Designing an antibody against YffB

A glutamate sits in a loop just past the end of a helix in YffB, a protein from Alphaproteobacteria. In the starting antibody Fv, the VL loops gather around this acidic residue while VH lies along the helix. Every structure here, and every gain, loss or tie, is a computational estimate and has not been measured.

Target sequence: MVTLYGIKNCDTMKKAWSWLDAHEISYTFHDYRVSGIDKPKLEAWCRELGWEKVLNKGSTTFRELPEADRQGLDEKKAIALMLAQPTMIKRPVLDLGDRRILAFKPDVYAAAFSRAR

Starting design: VH: QVQLVQSGAEVKKPGSSVKVSCKASGYDFDFLTLHWVRQAPGQGLEWMGIILVMVGEIYYNQRFKGRVTITADESTSTAYMELSSLRSEDTAVYYCARHEKGKTRIEYWGQGTLVTVSS VL: DIVMTQTPLSLSVTPGQPASISCRSSQSLVNVLGETNLHWYLQKPGQSPQLLIYKVSNRLSGVPDRFSGSGSGTDFTLKISRVEAEDVGVYYCMQVLEYPRTFGQGTKLEIK

The predicted pose of the binder on its target:
């Protein structure tokens, strides 16, 4: 089962969709703005990848937070912020079941779906 | 409604080039993943290549590499396939084809462009 | 390149009778996700090809249920339970596991 997480109106999401479609990879799209994200899943992502990589500090949502909310970050606080406003989660996130890939790069996606012979 | 409209039939001499256009309507061209497929008279389908416009990747069938150039123009929502050094065996109907948005399979085909190569 | 071999290349069928078309690939079409990347197309006379069945057995919306696909690995079958006049044309299998995409030679279906 392959799930692509993100938001609809983002160029990097469009690149990921196009690549998956062209390479005949079936996937389900999970829109953060429609369905949010559940806490256990986000916690698992942060354990696997590190909360600093999962949190999008470059997002407008994060930059517009009160200064007190942006300081003293740790995993627990980052998770709370992302649960409250999922647009602060990095996108796309490609969930392969056994692992997650952050961001879209064609060579990384290609390696993820290739088979050793 | 997705529609792929191709340029008209062409008659070419051996050694020349042809450039077939494929204009997409009914969706944003910058999502376009577009295949080119040809069919010689009375023969089967032969895949030529694909362009992934947003990603900037192009894959060619190696049998045509060196003679085929696939391009796209986002401003006109149009993709092009140019075949150079034409031979009589290049006489065929040339199709563009694409996926439905968010689907992994080709569902839409242009009407086809007949290219006739004769001396 | 993956070679796709169709049999028969031509088939003449009395209306109402079944038809069966075989397609064999030179290697497994199963990807790392366990999906089998084999599609069936019909090209009716004078028309562009049209998708009938994707990933072995999934009928595209609007395709009659008299069409069915089956198979695994390297051997695939398209069946038409009761052939109708509108089914005339050339049927192609296509592998979509890797580039270049490759088609079978086609099977021409005619009505007796």
């Amino acid at each position: 089962m392959v799930t692509l997480y993100g938001i609809k109106n983002c160029d990097t999401m469009k690149k990921a969709w196009s690549w998956l479609d062209a390479h005949e990879i079936s996937y389900t799209f999970h829109d953060y703005r429609v369905s949010g994200i559940d806490k256990p899943k986000l916690e698992a992502w942060c354990r696997e990848l590190g909360w600093e990589k999962v949190l999008n500090k470059g997002s407008t949502t994060f930059r517009e937070l009160p200064e007190a909310d942006r300081q003293g970050l740790d995993e627990k606080k980052a998770i709370a912020l992302m649960l409250a406003q999922p647009t602060m989660i990095k996108r796309p996130v490609l969930d392969l079941g056994d692992r997650r890939i952050l961001a879209f790069k064609p060579d990384v996606y290609a390696a993820a779906f290739s088979r050793a012979r | 409604q997705v529609q792929l409209v191709q340029s008209g039939a062409e008659v070419k001499k051996p050694g020349s080039s042809v450039k077939v256009s494929c204009k997409a309507s009914g969706y944003d061209f910058d999502f376009l993943t577009l295949h080119w497929v040809r069919q010689a008279p009375g023969q089967g389908l032969e895949w030529m290549g694909i362009i992934l416009v947003m990603v900037g990747e192009i894959y060619y069938n190696q049998r045509f590499k060196g003679r085929v150039t696939i391009t796209a123009d986002e401003s006109t929502s149009t993709a092009y396939m140019e075949l150079s050094s034409l031979r009589s065996e290049d006489t065929a109907v040339y199709y563009c084809a694409r996926h439905e948005k968010g689907k992994t399979r080709i569902e839409y085909w242009g009407q086809g462009t007949l290219v006739t190569v004769s001396s | 390149d993956i070679v796709m071999t169709q049999t028969p290349l031509s088939l003449s069928v009395t209306p109402g009778q079944p038809a069966s078309i075989s397609c064999r690939s030179s290697q497994s079409l199963v990807n790392v996700l366990g999906e089998t990347n084999l599609h069936w197309y019909l090209q009716k006379p004078g028309q562009s090809p049209q998708l009938l069945i994707y990933k072995v057995s999934n009928r595209l919306s609007g395709v009659p249920d008299r069409f069915s696909g089956s198979g695994s690995g390297t051997d695939f079958t398209l069946k038409i339970s009761r052939v109708e006049a509108e089914d005339v044309g050339v049927y192609y299998c296509m592998q979509v596991l890797e580039y270049p995409r490759t088609f079978g030679q086609g099977t021409k279906l005619e009505i007796k």

Antibody residues are marked VH or VL and numbered sequentially along each chain; unmarked residues, such as that glutamate, Glu24, belong to YffB. Each step is made on the working design, the best so far, and compared with it.

Q: VH Arg105, in CDR-H3, only grazes Glu24. What does VH Arg105→Asp do?

A: It scores above the start and becomes the working design. The aspartate has no lasting target contact, while VL Lys55 settles against Glu24 and VH Thr104 leaves it. These contacts do not clearly explain the gain.

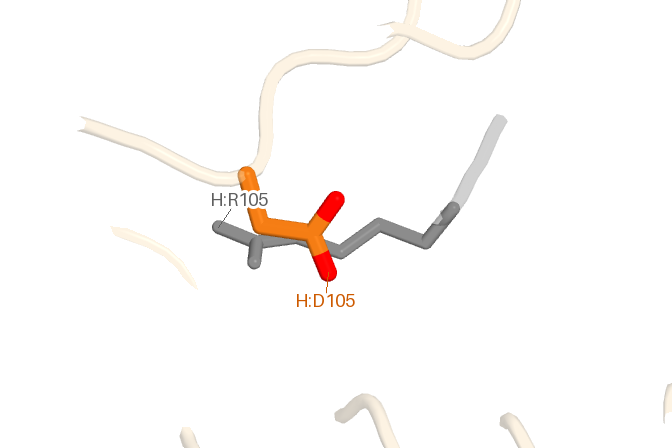
VH Arg105→Asp, with the old binder overlaid on the new pose, the old side chain gray and the new orange; target residues, blue in close-ups, are too distant to appear. The close-ups each come from a single predicted structure, whose polar contacts are dashed; the description keeps to bonds found in a majority of the models.

Q: VH Thr33 in CDR-H1 brushes Ser18 and Ala22, and VH Met54 in CDR-H2 lies against Asp11, Lys14 and Lys15. How does VH Thr33→Ile/VH Met54→Ile fare?

A: The pair scores above the working design and is kept. VH Ile33 rests on Ser18, Asp21 and Ala22, VH Ile54 holds both lysines, and VH Asp28 gains a salt bridge to Lys14. Branched nonpolar side chains may fit this helix face better, though neither change can be credited alone.

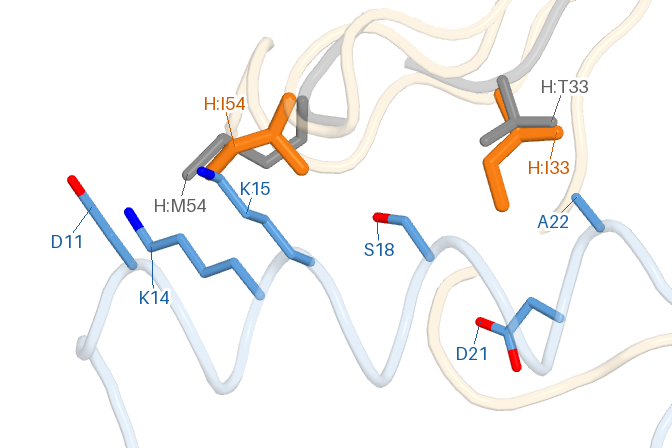
VH Thr33→Ile/VH Met54→Ile beside Lys14, Lys15, Ser18, Asp21 and Ala22.

Q: VL Asn31, in CDR-L1, lightly touches Glu24, Ile25 and Arg115. What about VL Asn31→Tyr?

A: It scores far below the working design and is dropped. The ring meets Ile25, but neighboring VL Val32 loses Phe113, suggesting that the added bulk displaces the loop.

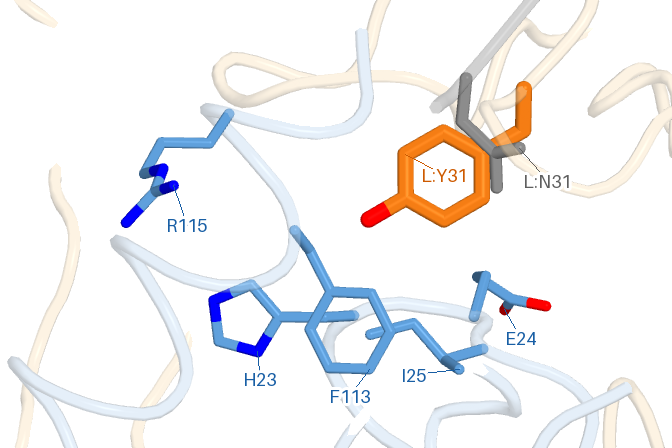
VL Asn31→Tyr with Glu24, Ile25, Phe113 and Arg115.

Q: VH His99 in CDR-H3 skims Asp21, Ala22 and Glu24. What happens when it changes along with that same asparagine, in VH His99→Lys/VL Asn31→Asp?

A: The result scores below the working design. New salt bridges join VH Lys99 to Glu24 and VL Asp31 to Arg115, but VH Asp28 loses its bridge to Lys14 and VL Val32 leaves Arg115. The new charge pairs may not repay those losses.

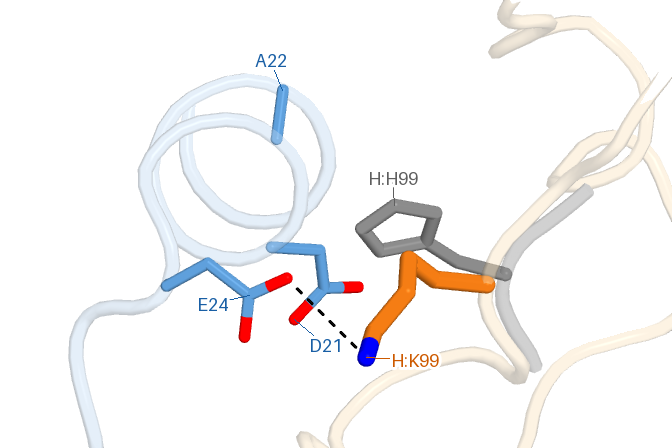
VH His99→Lys near Asp21, Ala22 and Glu24.

Q: In CDR-L1, VL Val32 sits against Phe113 and Arg115, and VL Glu35 hydrogen-bonds to Ser26. What comes of VL Val32→Asp/VL Glu35→Thr?

A: This variant scores below the working design. The aspartate makes only glancing contact and the threonine none that lasts. Losing both nonpolar packing and a hydrogen bond probably outweighs a new salt bridge from VL Lys55 to Glu24.

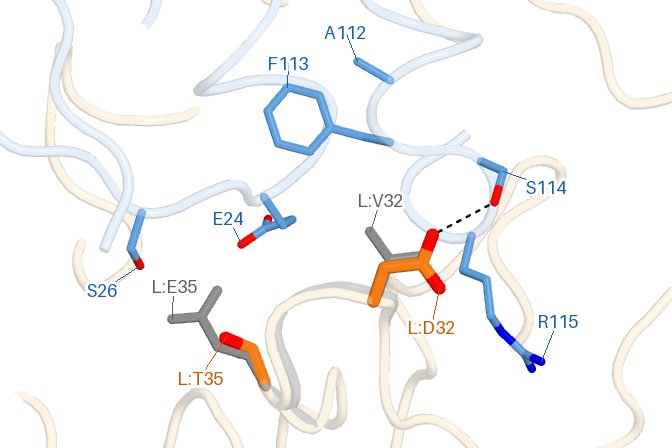
VL Val32→Asp/VL Glu35→Thr with Ser26, Phe113 and Arg115.

Q: VL Val96, in CDR-L3, leans on Glu24. Does VL Val96→Pro matter?

A: It scores about level with the working design, so valine stays. Proline also leans on Glu24, and either small nonpolar residue seems to serve.

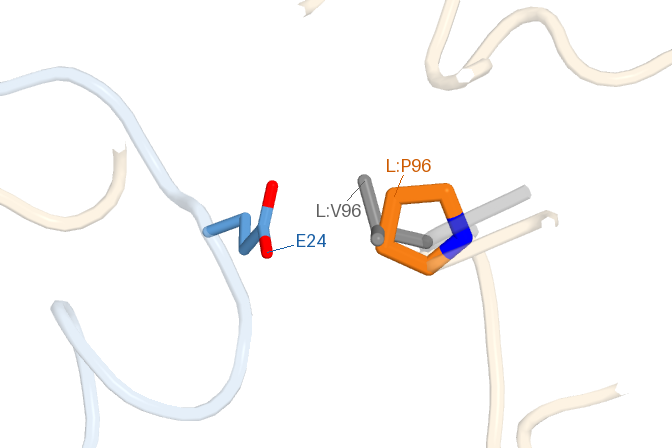
VL Val96→Pro beside Glu24.

Q: VH Lys103 in CDR-H3 just reaches Asp21, while VL Val32 covers Phe113 and Arg115. How does VH Lys103→Gln/VL Val32→Tyr compare?

A: It scores below the working design. The glutamine stays marginal. The tyrosine keeps valine's partners and adds Arg117, but VL Leu33 loses Phe113, perhaps crowded out by the ring.

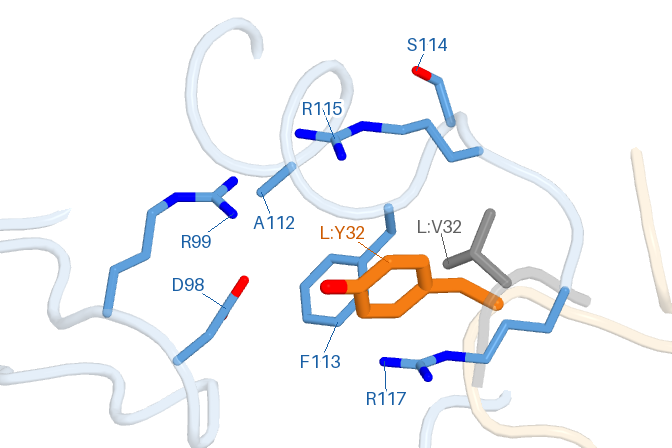
VL Val32→Tyr among Phe113, Arg115 and Arg117.

Q: VL Tyr99 in CDR-L3 rests against His23 and hydrogen-bonds to the Ala22 backbone. What follows from VL Tyr99→Phe?

A: The change scores above the working design and is carried forward. The ring keeps His23 without the hydrogen bond. Possibly the hydroxyl cost more to bury than it returned, since VL Arg101 also bonds to that backbone.

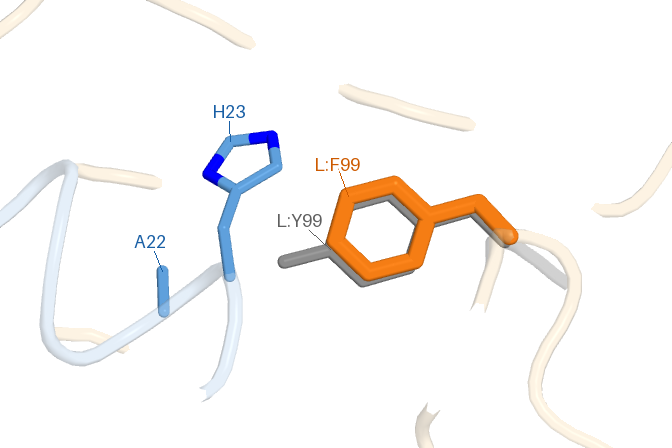
VL Tyr99→Phe next to Ala22 and His23.

Q: VL Lys55 in CDR-L2 and VL Arg101 in CDR-L3 hydrogen-bond to the backbones of Glu24 and Ala22, respectively. What about VL Lys55→Phe/VL Arg101→Ser?

A: Together they score below the working design. Phenylalanine lies against Glu24, serine has no stable contact, and both bonds disappear. This stretch of backbone seems to suit long hydrogen-bond donors.

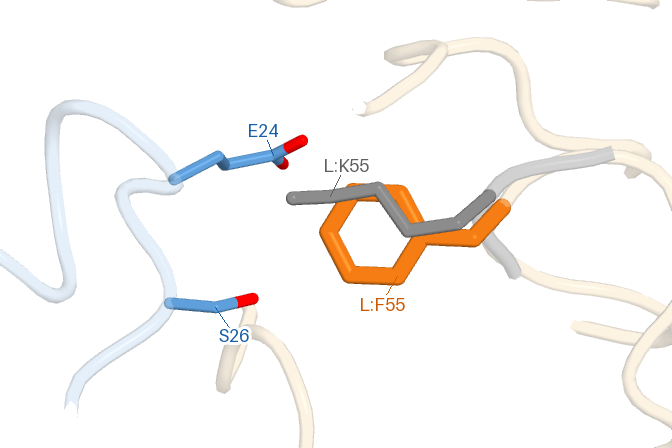
VL Lys55→Phe with Glu24 and Ser26.

Q: With VL Glu35 bonded to Ser26 and VL Arg101 to Ala22, what does VL Glu35→His/VL Arg101→Trp do?

A: It scores below the working design. Histidine hardly reaches Ser26, and tryptophan presses on Glu24. The added packing apparently does not replace the lost hydrogen bonds.

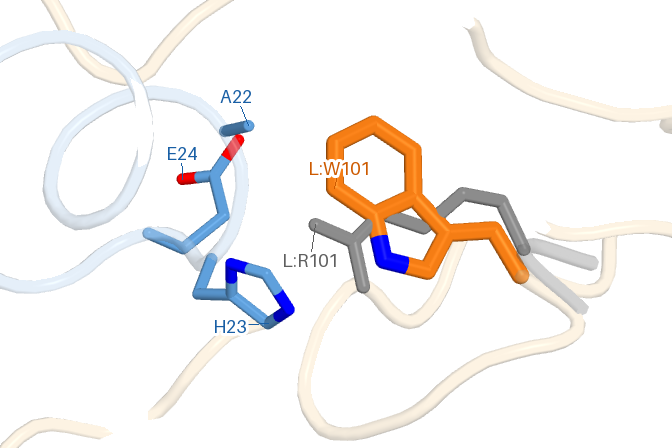
VL Arg101→Trp near Ala22, His23 and Glu24.

Q: VH Val55 in CDR-H2 contacts Lys15 and Phe104, and VL Val32 contacts Phe113 and Arg115. How does VH Val55→Asp/VL Val32→Ile fare?

A: The combination scores below the working design. Aspartate keeps Lys15 but loses Phe104, and isoleucine keeps Phe113 but loses Arg115. A charge probably suits the aromatic Phe104 poorly, though either change could be responsible.

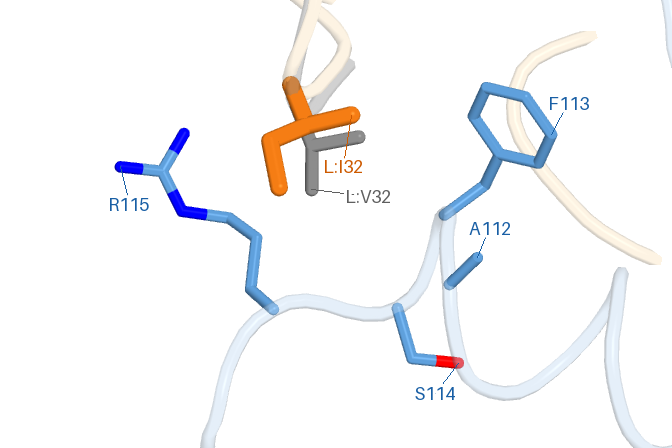
VL Val32→Ile beside Phe113 and Arg115.

Q: In CDR-H3, the backbone of VH Gly102 hydrogen-bonds to Asp21, and VH Asp105 now grazes Glu24. What comes of VH Gly102→Arg/VH Asp105→Arg?

A: This scores above the working design, and both are kept, undoing the first step. VH Arg102 lies against Trp17, VH Lys103 takes over the backbone bond to Asp21, and VH Tyr59 gains a bond to His23. Arginine often pairs well with aromatic rings, a plausible reason given that VH Arg105 remains peripheral, but the step does not separate the two.

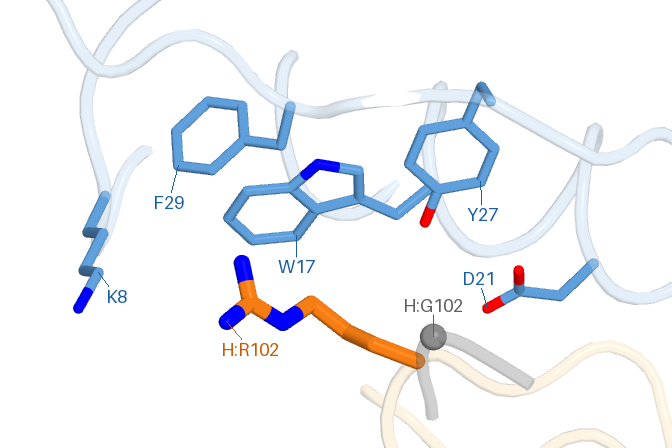
VH Gly102→Arg with Trp17, Asp21, Tyr27 and Phe29.

Q: VH Tyr59 in CDR-H2 both touches and hydrogen-bonds to His23, while VL Arg101 holds the Ala22 backbone. What about VH Tyr59→Arg/VL Arg101→Gln?

A: It scores roughly even with the working design, which stays. Both new side chains make only faint contact, but fresh hydrogen bonds from VH Glu57 to His23 and from VL Asn37 to the Glu24 backbone may compensate.

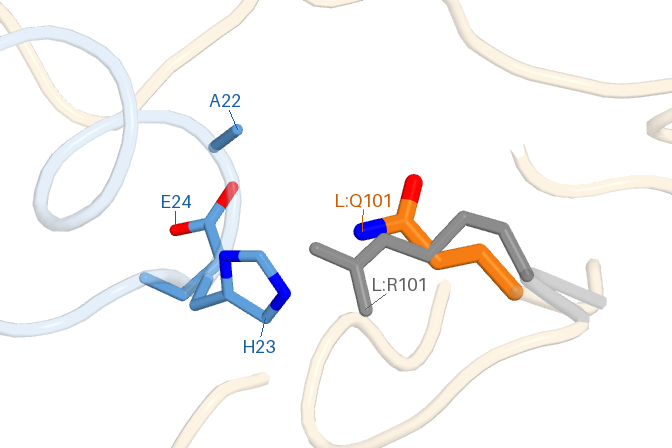
VL Arg101→Gln near Ala22, His23 and Glu24.

Q: VH Val55 sits against Lys15 and Phe104, and VL His39 in CDR-L1 hydrogen-bonds to Glu24. How does VH Val55→Trp/VL His39→Ser compare?

A: It scores far below the working design. Tryptophan adds contact with Trp19, but VH Leu52 loses that residue, VH Glu57 leaves Pro106, and serine no longer holds Glu24. Crowding, the missing bond or both could be the cause.

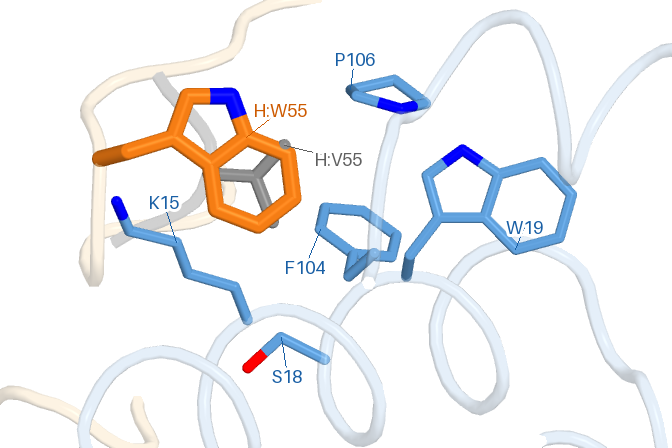
VH Val55→Trp among Lys15, Trp19, Phe104 and Pro106.

Q: VH Arg102 lies on Trp17, and VL Val32 on Phe113 and Arg115. What does VH Arg102→Gly/VL Val32→Ile do?

A: The pair scores below the working design. Glycine gives up Trp17, VH Lys103 loses its bond to Asp21, and isoleucine again misses Arg115. That fits a useful role for the arginine without isolating it.

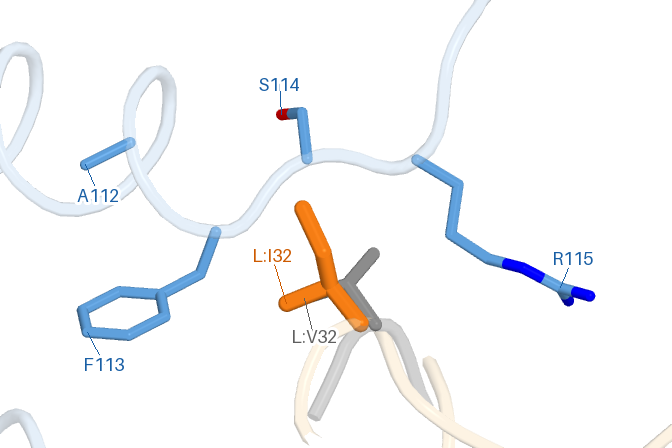
VL Val32→Ile with Ala112, Phe113, Ser114 and Arg115.

The best design overall comes from step twelve. It carries VH Thr33→Ile/VH Met54→Ile/VH Gly102→Arg/VL Tyr99→Phe, scores far above the start and has a confidently predicted interface.

Final design: VH: QVQLVQSGAEVKKPGSSVKVSCKASGYDFDFLILHWVRQAPGQGLEWMGIILVIVGEIYYNQRFKGRVTITADESTSTAYMELSSLRSEDTAVYYCARHEKRKTRIEYWGQGTLVTVSS VL: DIVMTQTPLSLSVTPGQPASISCRSSQSLVNVLGETNLHWYLQKPGQSPQLLIYKVSNRLSGVPDRFSGSGSGTDFTLKISRVEAEDVGVYYCMQVLEFPRTFGQGTKLEIK

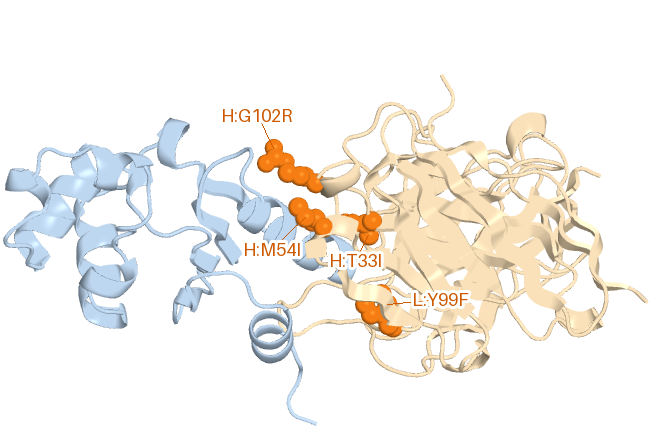
The whole final complex, with YffB pale blue, the antibody pale orange and side chains that differ from the start as orange spheres.

Along the YffB helix, the predictions favor branched nonpolar side chains: isoleucine at VH 33 and VH 54, and valine at VH 55 beside Phe104. They also favor arginine at VH 102 against Trp17 and phenylalanine at VL 99 against His23. From Ala22 to Ser26, the preferred designs supply hydrogen bonds through VL Glu35, VL His39, VL Lys55 and VL Arg101, although the last may be replaceable when other bonds form. Near Phe113 and Arg115, they keep a compact VL Val32 beside VL Leu33.

The predictions argue against bulky rings at VL 31, VL 32 and VH 55, against acidic replacements for those two valines, and against new salt bridges that displace existing contacts. Most of these preferences come from paired changes, so the clearest single-position lessons are phenylalanine over tyrosine at VL 99 and asparagine over tyrosine at VL 31.